The surface covered by the binder comprised an exposed β-strand, neighbouring strands and nearby loop residues of a Rieske domain-containing protein from Actinomycetota. All structures and binding effects described here were predicted by computation, and none was measured.

Target sequence: MTTAASAVTTQYLCDYDRLTPELGVAALVGDVQVAIFRLADGSIHAVQNLCPFSGAYVLSRGITGSRGDVPTIASPLYKQVFSLLTGECLATMDKAPRPGMSPDLAVYPLTLDNGQVFIDLAGTE

Starting minibinder, 64 residues: SPDVTKFNSPDFKIEIYVKDGKVIADIYRRKNGEWEKVRRLELPADDPDNELKILKMAMEVADQ

Folding the sequences together gives this model.
Amino acid sequence: MTTAASAVTTQYLCDYDRLTPELGVAALVGDVQVAIFRLADGSIHAVQNLCPFSGAYVLSRGITGSRGDVPTIASPLYKQVFSLLTGECLATMDKAPRPGMSPDLAVYPLTLDNGQVFIDLAGTE
Amino acid sequence: SPDVTKFNSPDFKIEIYVKDGKVIADIYRRKNGEWEKVRRLELPADDPDNELKILKMAMEVADQ
């Protein structure tokens, strides 16, 4: 769904039709590597690609899912589970994040306009 | 929480839920355009660590 965002940090990311349902894609947007997901229900989400537990840029290769109504992404390496809505780490798999890192992910709002996906890099902290 | 937890990929699905005192994971693979249940795992629900444990076990099955 289109989200009304008015920010100088909003930029074109990709065409919606290029996203494969339930299979993530990595993209470099400025200095930020993001993981982009289109889910089976057609919703679109973006989070940081960096997993704070492994320190690797891998979340785009993770496993999509849900916990109840909350869409999730699980790291392909150690299987930590994160909310795609808030970035909250929902399962740590008994690991701590790397020193200086939050267990939670940055979330980047996406908007869909005329078949094009735009990302707002200013939308999270 | 008793909500259903799901994990999806083009090739497999996992559903995890609690029923009748057990945490259950059902693992499916896509075969000929249809989802086929290939495994069911069960652990006692009275141990809170078993939700994480069954998830780990289910992911190992899905990787086979």
């Amino acid at each position: 769904m289109t989200t009304a965002a008015s920010a100088v940090t909003t930029q074109y990311l990709c065409d919606y039709d290029r996203l494969t349902p339930e299979l993530g894609v990595a993209a470099l947007v400025g200095d930020v590597q993001v993981a982009i997901f289109r889910l089976a229900d057609g919703s679109i989400h973006a989070v940081q690609n960096l997993c704070p537990f492994s320190g690797a840029y891998v979340l785009s290769r993770g496993i999509t899912g849900s916990r109840g109504d909350v869409p999730t992404i699980a790291s392909p390496l150690y299987k930590q589970v994160f909310s795609l809505l808030t970035g909250e780490c929902l399962a740590t798999m008994d690991k701590a994040p790397r020193p200086g890192m939050s267990p939670d992910l940055a979330v980047y709002p996406l908007t869909l306009d005329n078949g094009q996906v735009f990302i707002d890099l200013a939308g999270t902290e | 929480s008793p909500d259903v937890t799901k994990f999806n990929s083009p090739d497999f699905k996992i559903e995890i839920y609690v029923k009748d005192g057990k945490v259950i994971a059902d693992i499916y693979r896509r075969k000929n355009g249809e989802w086929e249940k290939v495994r069911r795992l069960e652990l006692p629900a009275d141990d809170p660590d078993n939700e994480l444990k069954i998830l780990k076990m289910a992911m190992e099955v899905a990787d086979q």

The binder's first strand paired with the target through backbone hydrogen bonds, from Val4, Lys6 and Asn8 to target Gly68, Ser66 and Thr64, respectively. Binder Phe7 lay against target Ile63, Ala74 and Val81, and Phe12, on the second strand, also met Ile63. On the binder's helix, Leu52, Leu55 and Lys56 gathered around target Met93, while Met59 rested on target Ile63 and Lys79. Each design was made from, and compared with, the best so far, termed the incumbent. All changes were to the binder.

In design 1, Asn8→Gln + Phe12→Gly + Leu55→Lys was predicted to make binding far worse. No reliable complex emerged. The changes altered a strand-pairing residue, removed the ring that covered target Ile63 and put a charge beside target Met93. Lost hydrophobic contact was a plausible cause, although no single change could be blamed.

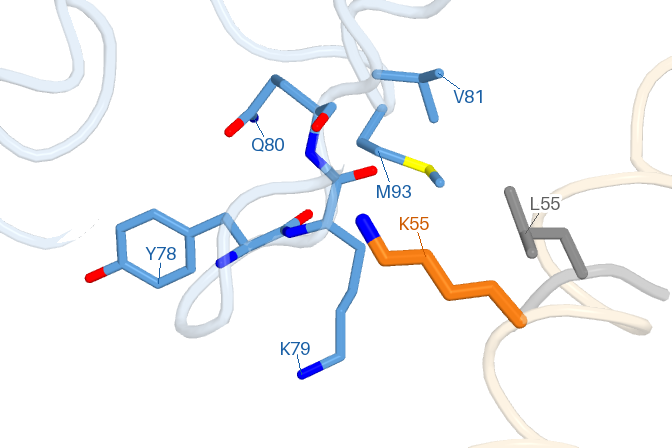
Leu55→Lys overlaid on the earlier pose near target Lys79, Val81 and Met93, with the old side chain in gray, the new one in orange and target residues in blue. Here and below, any dashes link polar atoms that lie close in one sampled model; only those that persist from model to model count as bonds in the text.

Design 2, Phe7→Tyr + Glu51→Arg + Leu55→Ala, looked like a large step backward in the prediction, and its placement was uncertain. Tyrosine added a hydroxyl where Phe7 had met a nonpolar patch, and alanine shortened the side chain facing target Met93. Arginine replaced a glutamate that had grazed target Arg67, possibly bringing like charges together.

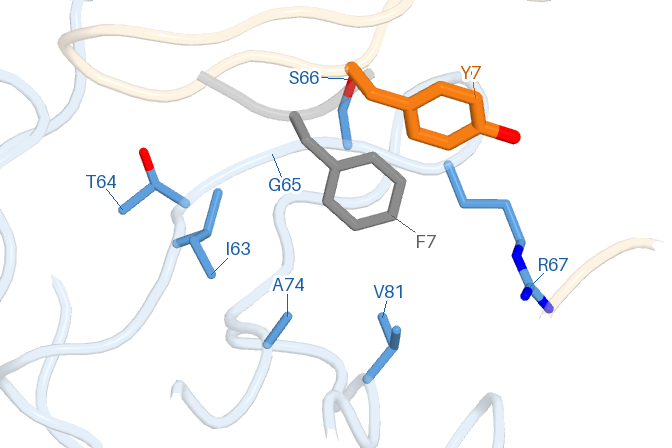
Phe7→Tyr overlaid on the earlier pose, with target Ile63, Ala74 and Val81.

For design 3, Val4→Tyr + Thr5→Glu + Phe7→Met, the computed verdict was a severely impaired binder. All three changes fell in the pairing strand, where Thr5 had only brushed target Ser66 and Arg67. Flexible methionine may have been a poor substitute for the flat Phe7 ring, but no dependable structure was available to check this.

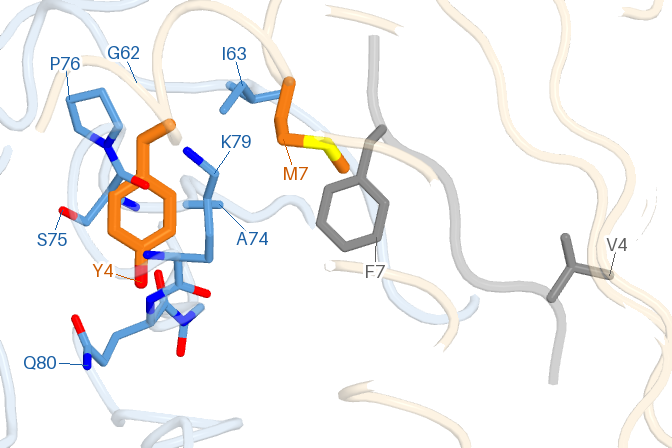
Phe7→Met and Val4→Tyr overlaid on the earlier pose, with target Ile63, Ala74, Lys79 and Val81.

Design 4, Val4→Ile, was flagged for a possible loss of affinity. Val4 had bonded to target Gly68 through its backbone, which isoleucine could equally supply, yet the binder no longer had a well-defined position. The contacts did not explain the predicted loss.

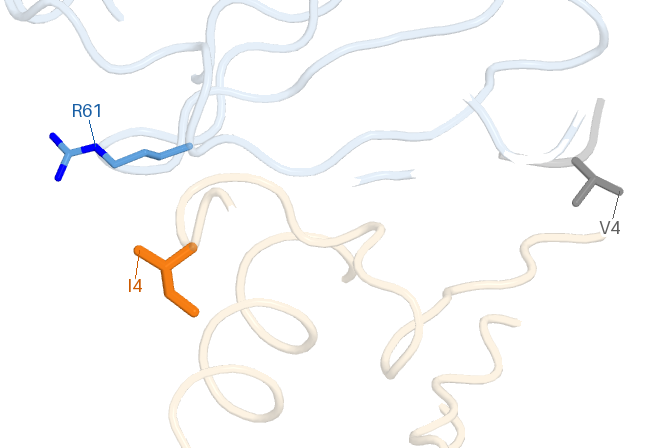
Val4→Ile overlaid on the earlier pose, with target Arg61.

With Leu55→Arg in place, design 5 was predicted to engage the target far worse than the incumbent. Leucine had offered a nonpolar surface to target Met93, and this change alone left no credible binding mode. A long, charged side chain probably suited that contact poorly, since burying a charge is costly.

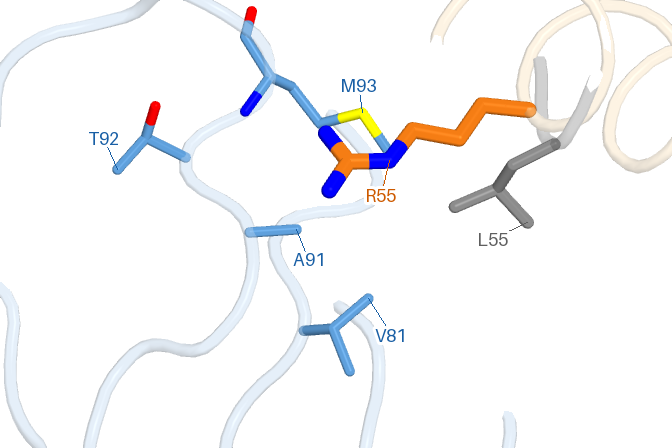
Leu55→Arg overlaid on the earlier pose, with target Val81, Ala91, Thr92 and Met93.

In design 6, Asp3→Asn made the modelled binding far worse. Asp3 lay in a loop just before the pairing strand and had no persistent contact with the target. Replacing its carboxylate with a neutral amide left the complex unresolved, for reasons the contacts did not reveal.

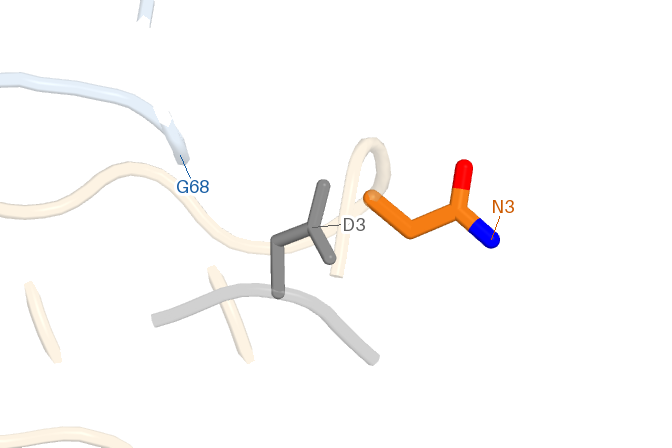
Asp3→Asn overlaid on the earlier pose, with target Gly68.

Design 7, Phe12→Asp, appeared to be a major setback for predicted binding. The phenyl ring had rested on target Ile63, whereas the variant could not be placed with confidence. A short, charged side chain presumably could not cover that aliphatic surface, and it may also have weakened the binder's second strand.

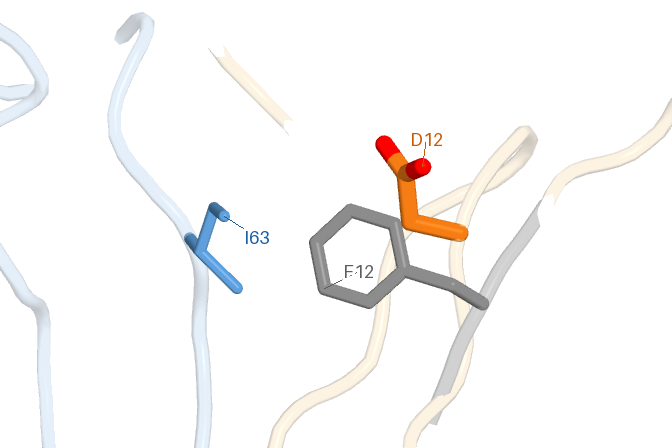
Phe12→Asp, with target Ile63.

For design 8, Lys6→Arg + Asp49→Glu, the computed verdict was an improved binder. Arg6 kept the backbone hydrogen bond to target Ser66, and helix position 49 made no lasting target contact before or after. Both changes preserved charge, and their contacts did not account for the gain. The pair was carried forward in the new incumbent.

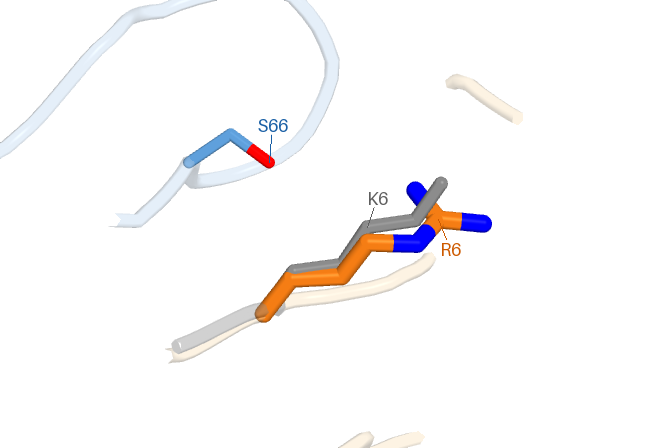
Lys6→Arg, with target Ser66.

Design 9, Leu52→Phe, was flagged for a predicted drop in affinity. Leucine had sat against target Met93, but phenylalanine gave up that contact and only skimmed target Leu90 and Ala91. Hydrophobicity alone was apparently insufficient here, with the branched side chain fitting the methionine better than the larger, rigid ring.

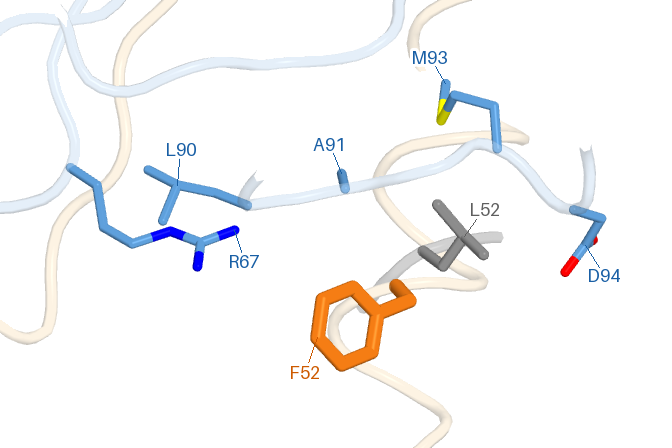
Leu52→Phe, with target Leu90, Ala91 and Met93.

With Asp11→Arg + Lys31→Arg + Glu36→Val in place, design 10 was expected to engage the target about as well as the incumbent. These positions, in a loop and the third and fourth strands, had no sustained target contact in either design, consistent with the neutral result despite the added net positive charge. The changes were not retained.

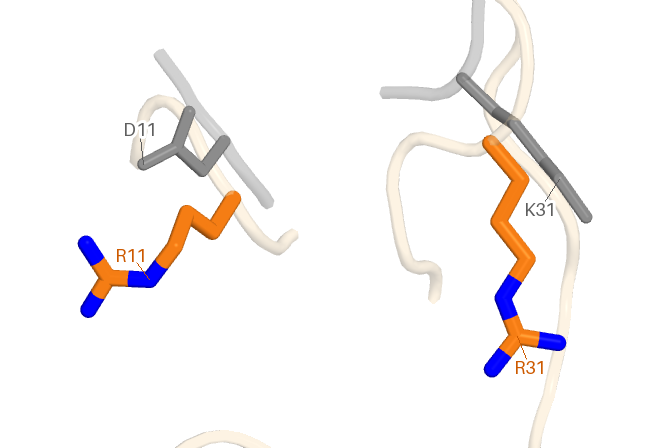
Asp11→Arg and Lys31→Arg, with no target residue near enough to be drawn.

In design 11, Arg6→Trp + Asn8→Met was computed to weaken binding greatly. The original residues had paired with target Ser66 and Thr64, and the variant had no trustworthy bound arrangement. Although those bonds ran between backbones, the result suggested that at least one of these positions was ill suited to its new hydrophobic side chain.

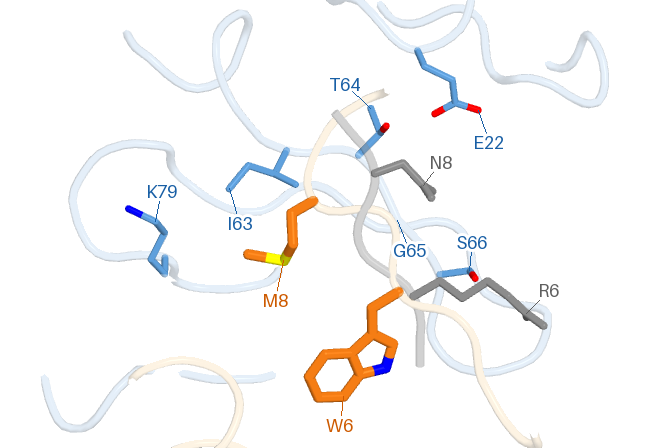
Arg6→Trp and Asn8→Met overlaid on the earlier pose, with target Ile63, Thr64, Gly65 and Ser66.

Design 12, Arg6→Glu + Phe12→Pro, looked far poorer in the prediction and yielded no convincing complex. Glutamate reversed the charge of the residue paired with target Ser66. Proline removed the aromatic contact with target Ile63 and, lacking an amide hydrogen, could have disrupted the binder's sheet. These effects were not separated.

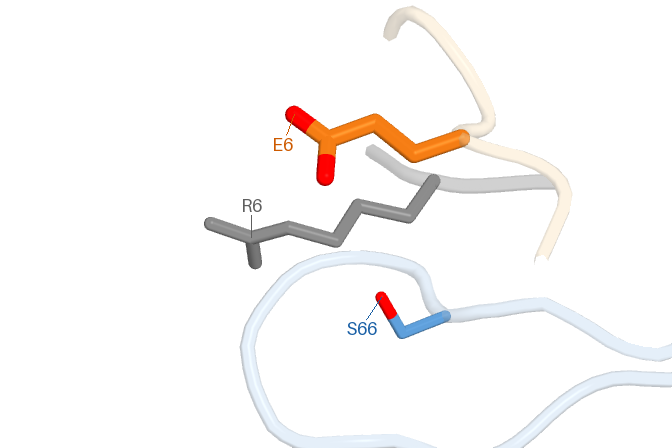
Arg6→Glu, with target Ser66.

For design 13, Leu52→Ile + Leu55→Arg + Lys56→Arg, the prediction was a greatly impaired binder. In the incumbent, all three residues had contacted target Met93, and Lys56 had also formed a salt bridge with target Asp94. The variant's position was indeterminate. Leu55→Arg, already damaging alone, may have sufficed, so the two conservative changes could not be judged.

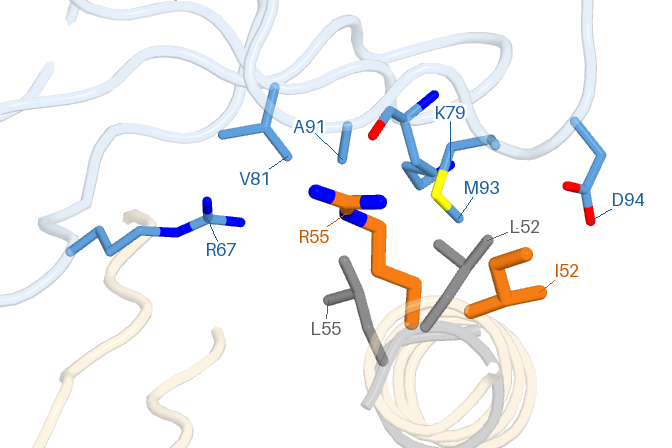
Leu55→Arg and Leu52→Ile overlaid on the earlier pose, with target Val81, Ala91, Met93 and Asp94.

Design 14, Val4→Ile + Ser9→Ala + Asp46→Ser, was flagged for a predicted gain in affinity and became the incumbent. Ile4 kept the backbone bond to target Gly68, Ala9 lightly touched target Ile63 where serine had made no stable contact, and loop position 46 remained outside the interface. Because Val4→Ile alone had been unfavourable in the starting design, its effect was apparently altered or outweighed by the accompanying or earlier changes.

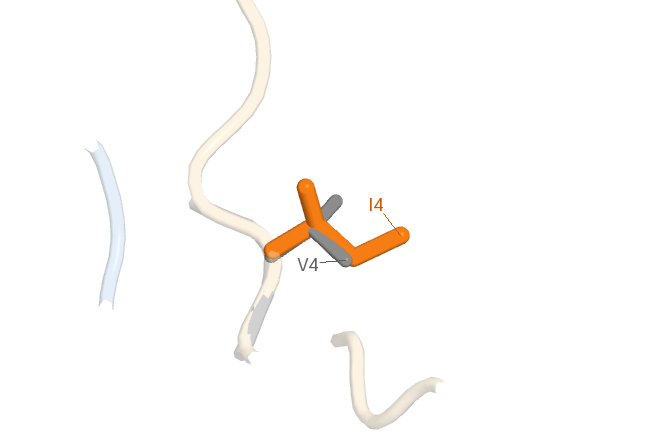
Val4→Ile, with no target residue close enough to appear.

With Phe7→His + Leu55→Phe in place, design 15 was modelled as engaging the target far less well than the incumbent, without a settled orientation. Histidine offered a smaller, more polar ring to target Ile63, Ala74 and Val81, while phenylalanine added bulk beside target Met93. Either mismatch could have been responsible.

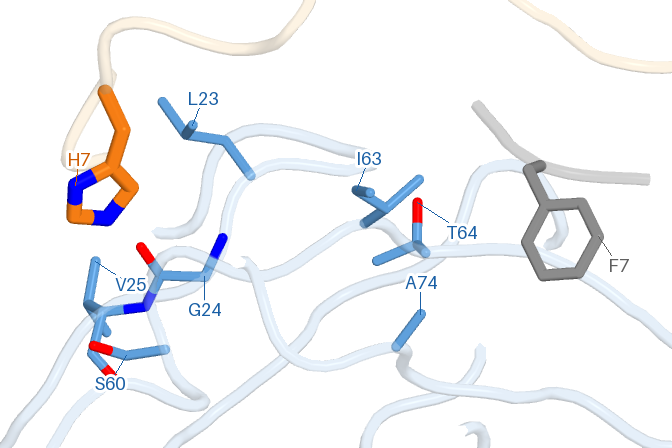
Phe7→His overlaid on the earlier pose, with target Val25, Ile63, Thr64 and Ala74.

In design 16, Ile4→Lys + Leu52→Arg + Leu55→Met made predicted binding much worse, and no interface could be assigned reliably. Lysine, a weaker strand former than isoleucine, took the position opposite target Gly68. Both leucines facing target Met93 were also replaced, one by a charged residue, which plausibly disturbed that hydrophobic cluster.

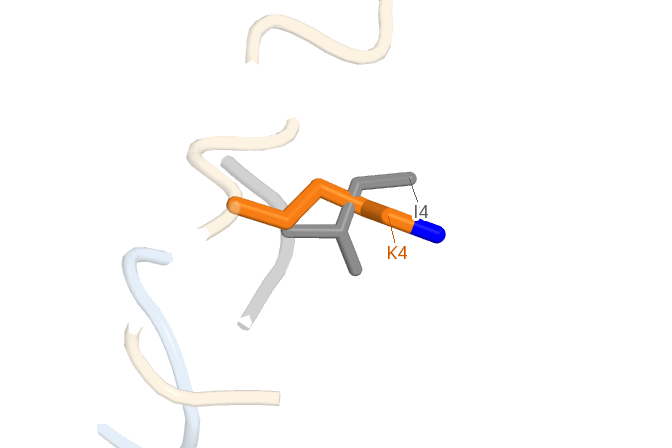
Ile4→Lys, with no target residue within drawing range.

Design 17, Met59→Phe, looked like an improvement in predicted binding and became the incumbent. Methionine had touched target Ile63 and Lys79, whereas phenylalanine lay against Lys79 alone. The ring may have offered a broader, firmer surface to the aliphatic portion of that lysine, outweighing the lost contact.

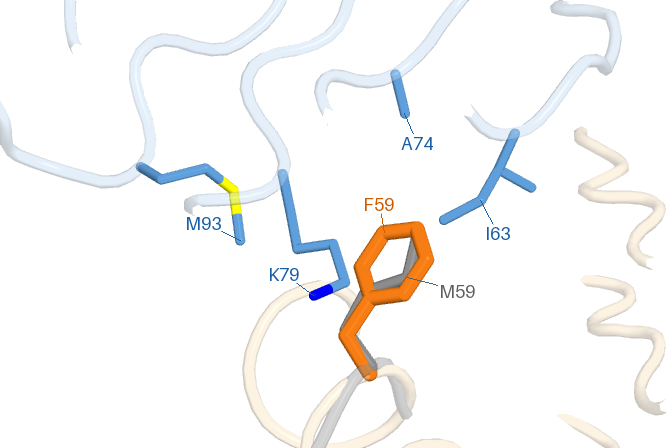
Met59→Phe, with target Ile63, Ala74, Lys79 and Met93.

For design 18, Ile4→Met + Phe7→Leu, the computed verdict was a far weaker binder, in a different pose. Position 4 left target Gly68 and instead lay against target Cys14 and Val25. Phe7 had covered target Ala74 and Val81, but Leu7 found no consistent partner. The shift suggested that the ring helped anchor the binder, although the two changes were not tested separately.

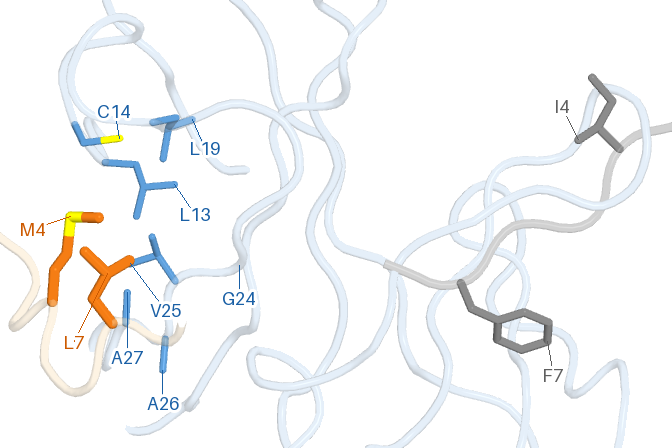
Ile4→Met and Phe7→Leu, with the previous binder overlaid on the new pose, near target Cys14, Leu19 and Val25.

The best design overall was design 17, carrying Val4→Ile + Lys6→Arg + Ser9→Ala + Asp46→Ser + Asp49→Glu + Met59→Phe. It was predicted to bind far better than the starting design, through a confidently modelled interface.

Final sequence: SPDITRFNAPDFKIEIYVKDGKVIADIYRRKNGEWEKVRRLELPASDPENELKILKMAFEVADQ

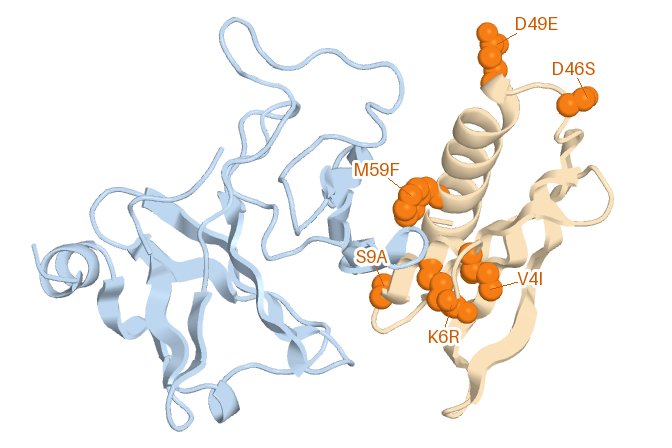
The whole final complex, with the target in pale blue, the binder in pale orange and side chains that differ from the start as orange spheres.

Taken together, the predictions favoured a binder strand whose positions 4, 6 and 8 paired with the backbone of target Gly68, Ser66 and Thr64. The preferred designs had valine or isoleucine at 4, a basic residue at 6 and asparagine at 8. They also kept phenylalanine at 7, against target Ala74 and Val81, and at 12, against target Ile63. Every design that replaced either ring fared far worse, although only Phe12→Asp was tested alone.

On the helix, the predictions favoured leucines at 52 and 55 against target Met93, with Lys56 touching the same methionine and bridging to target Asp94. Target Lys79 was best met by binder Phe59, accompanied in the final model by a salt bridge from binder Asp63. The predictions argued against charge at 12 or 55, an aromatic ring at 52, bulky hydrophobic residues at 6 and 8 together, and asparagine in place of binder Asp3, which mattered despite having no regular contact with the target.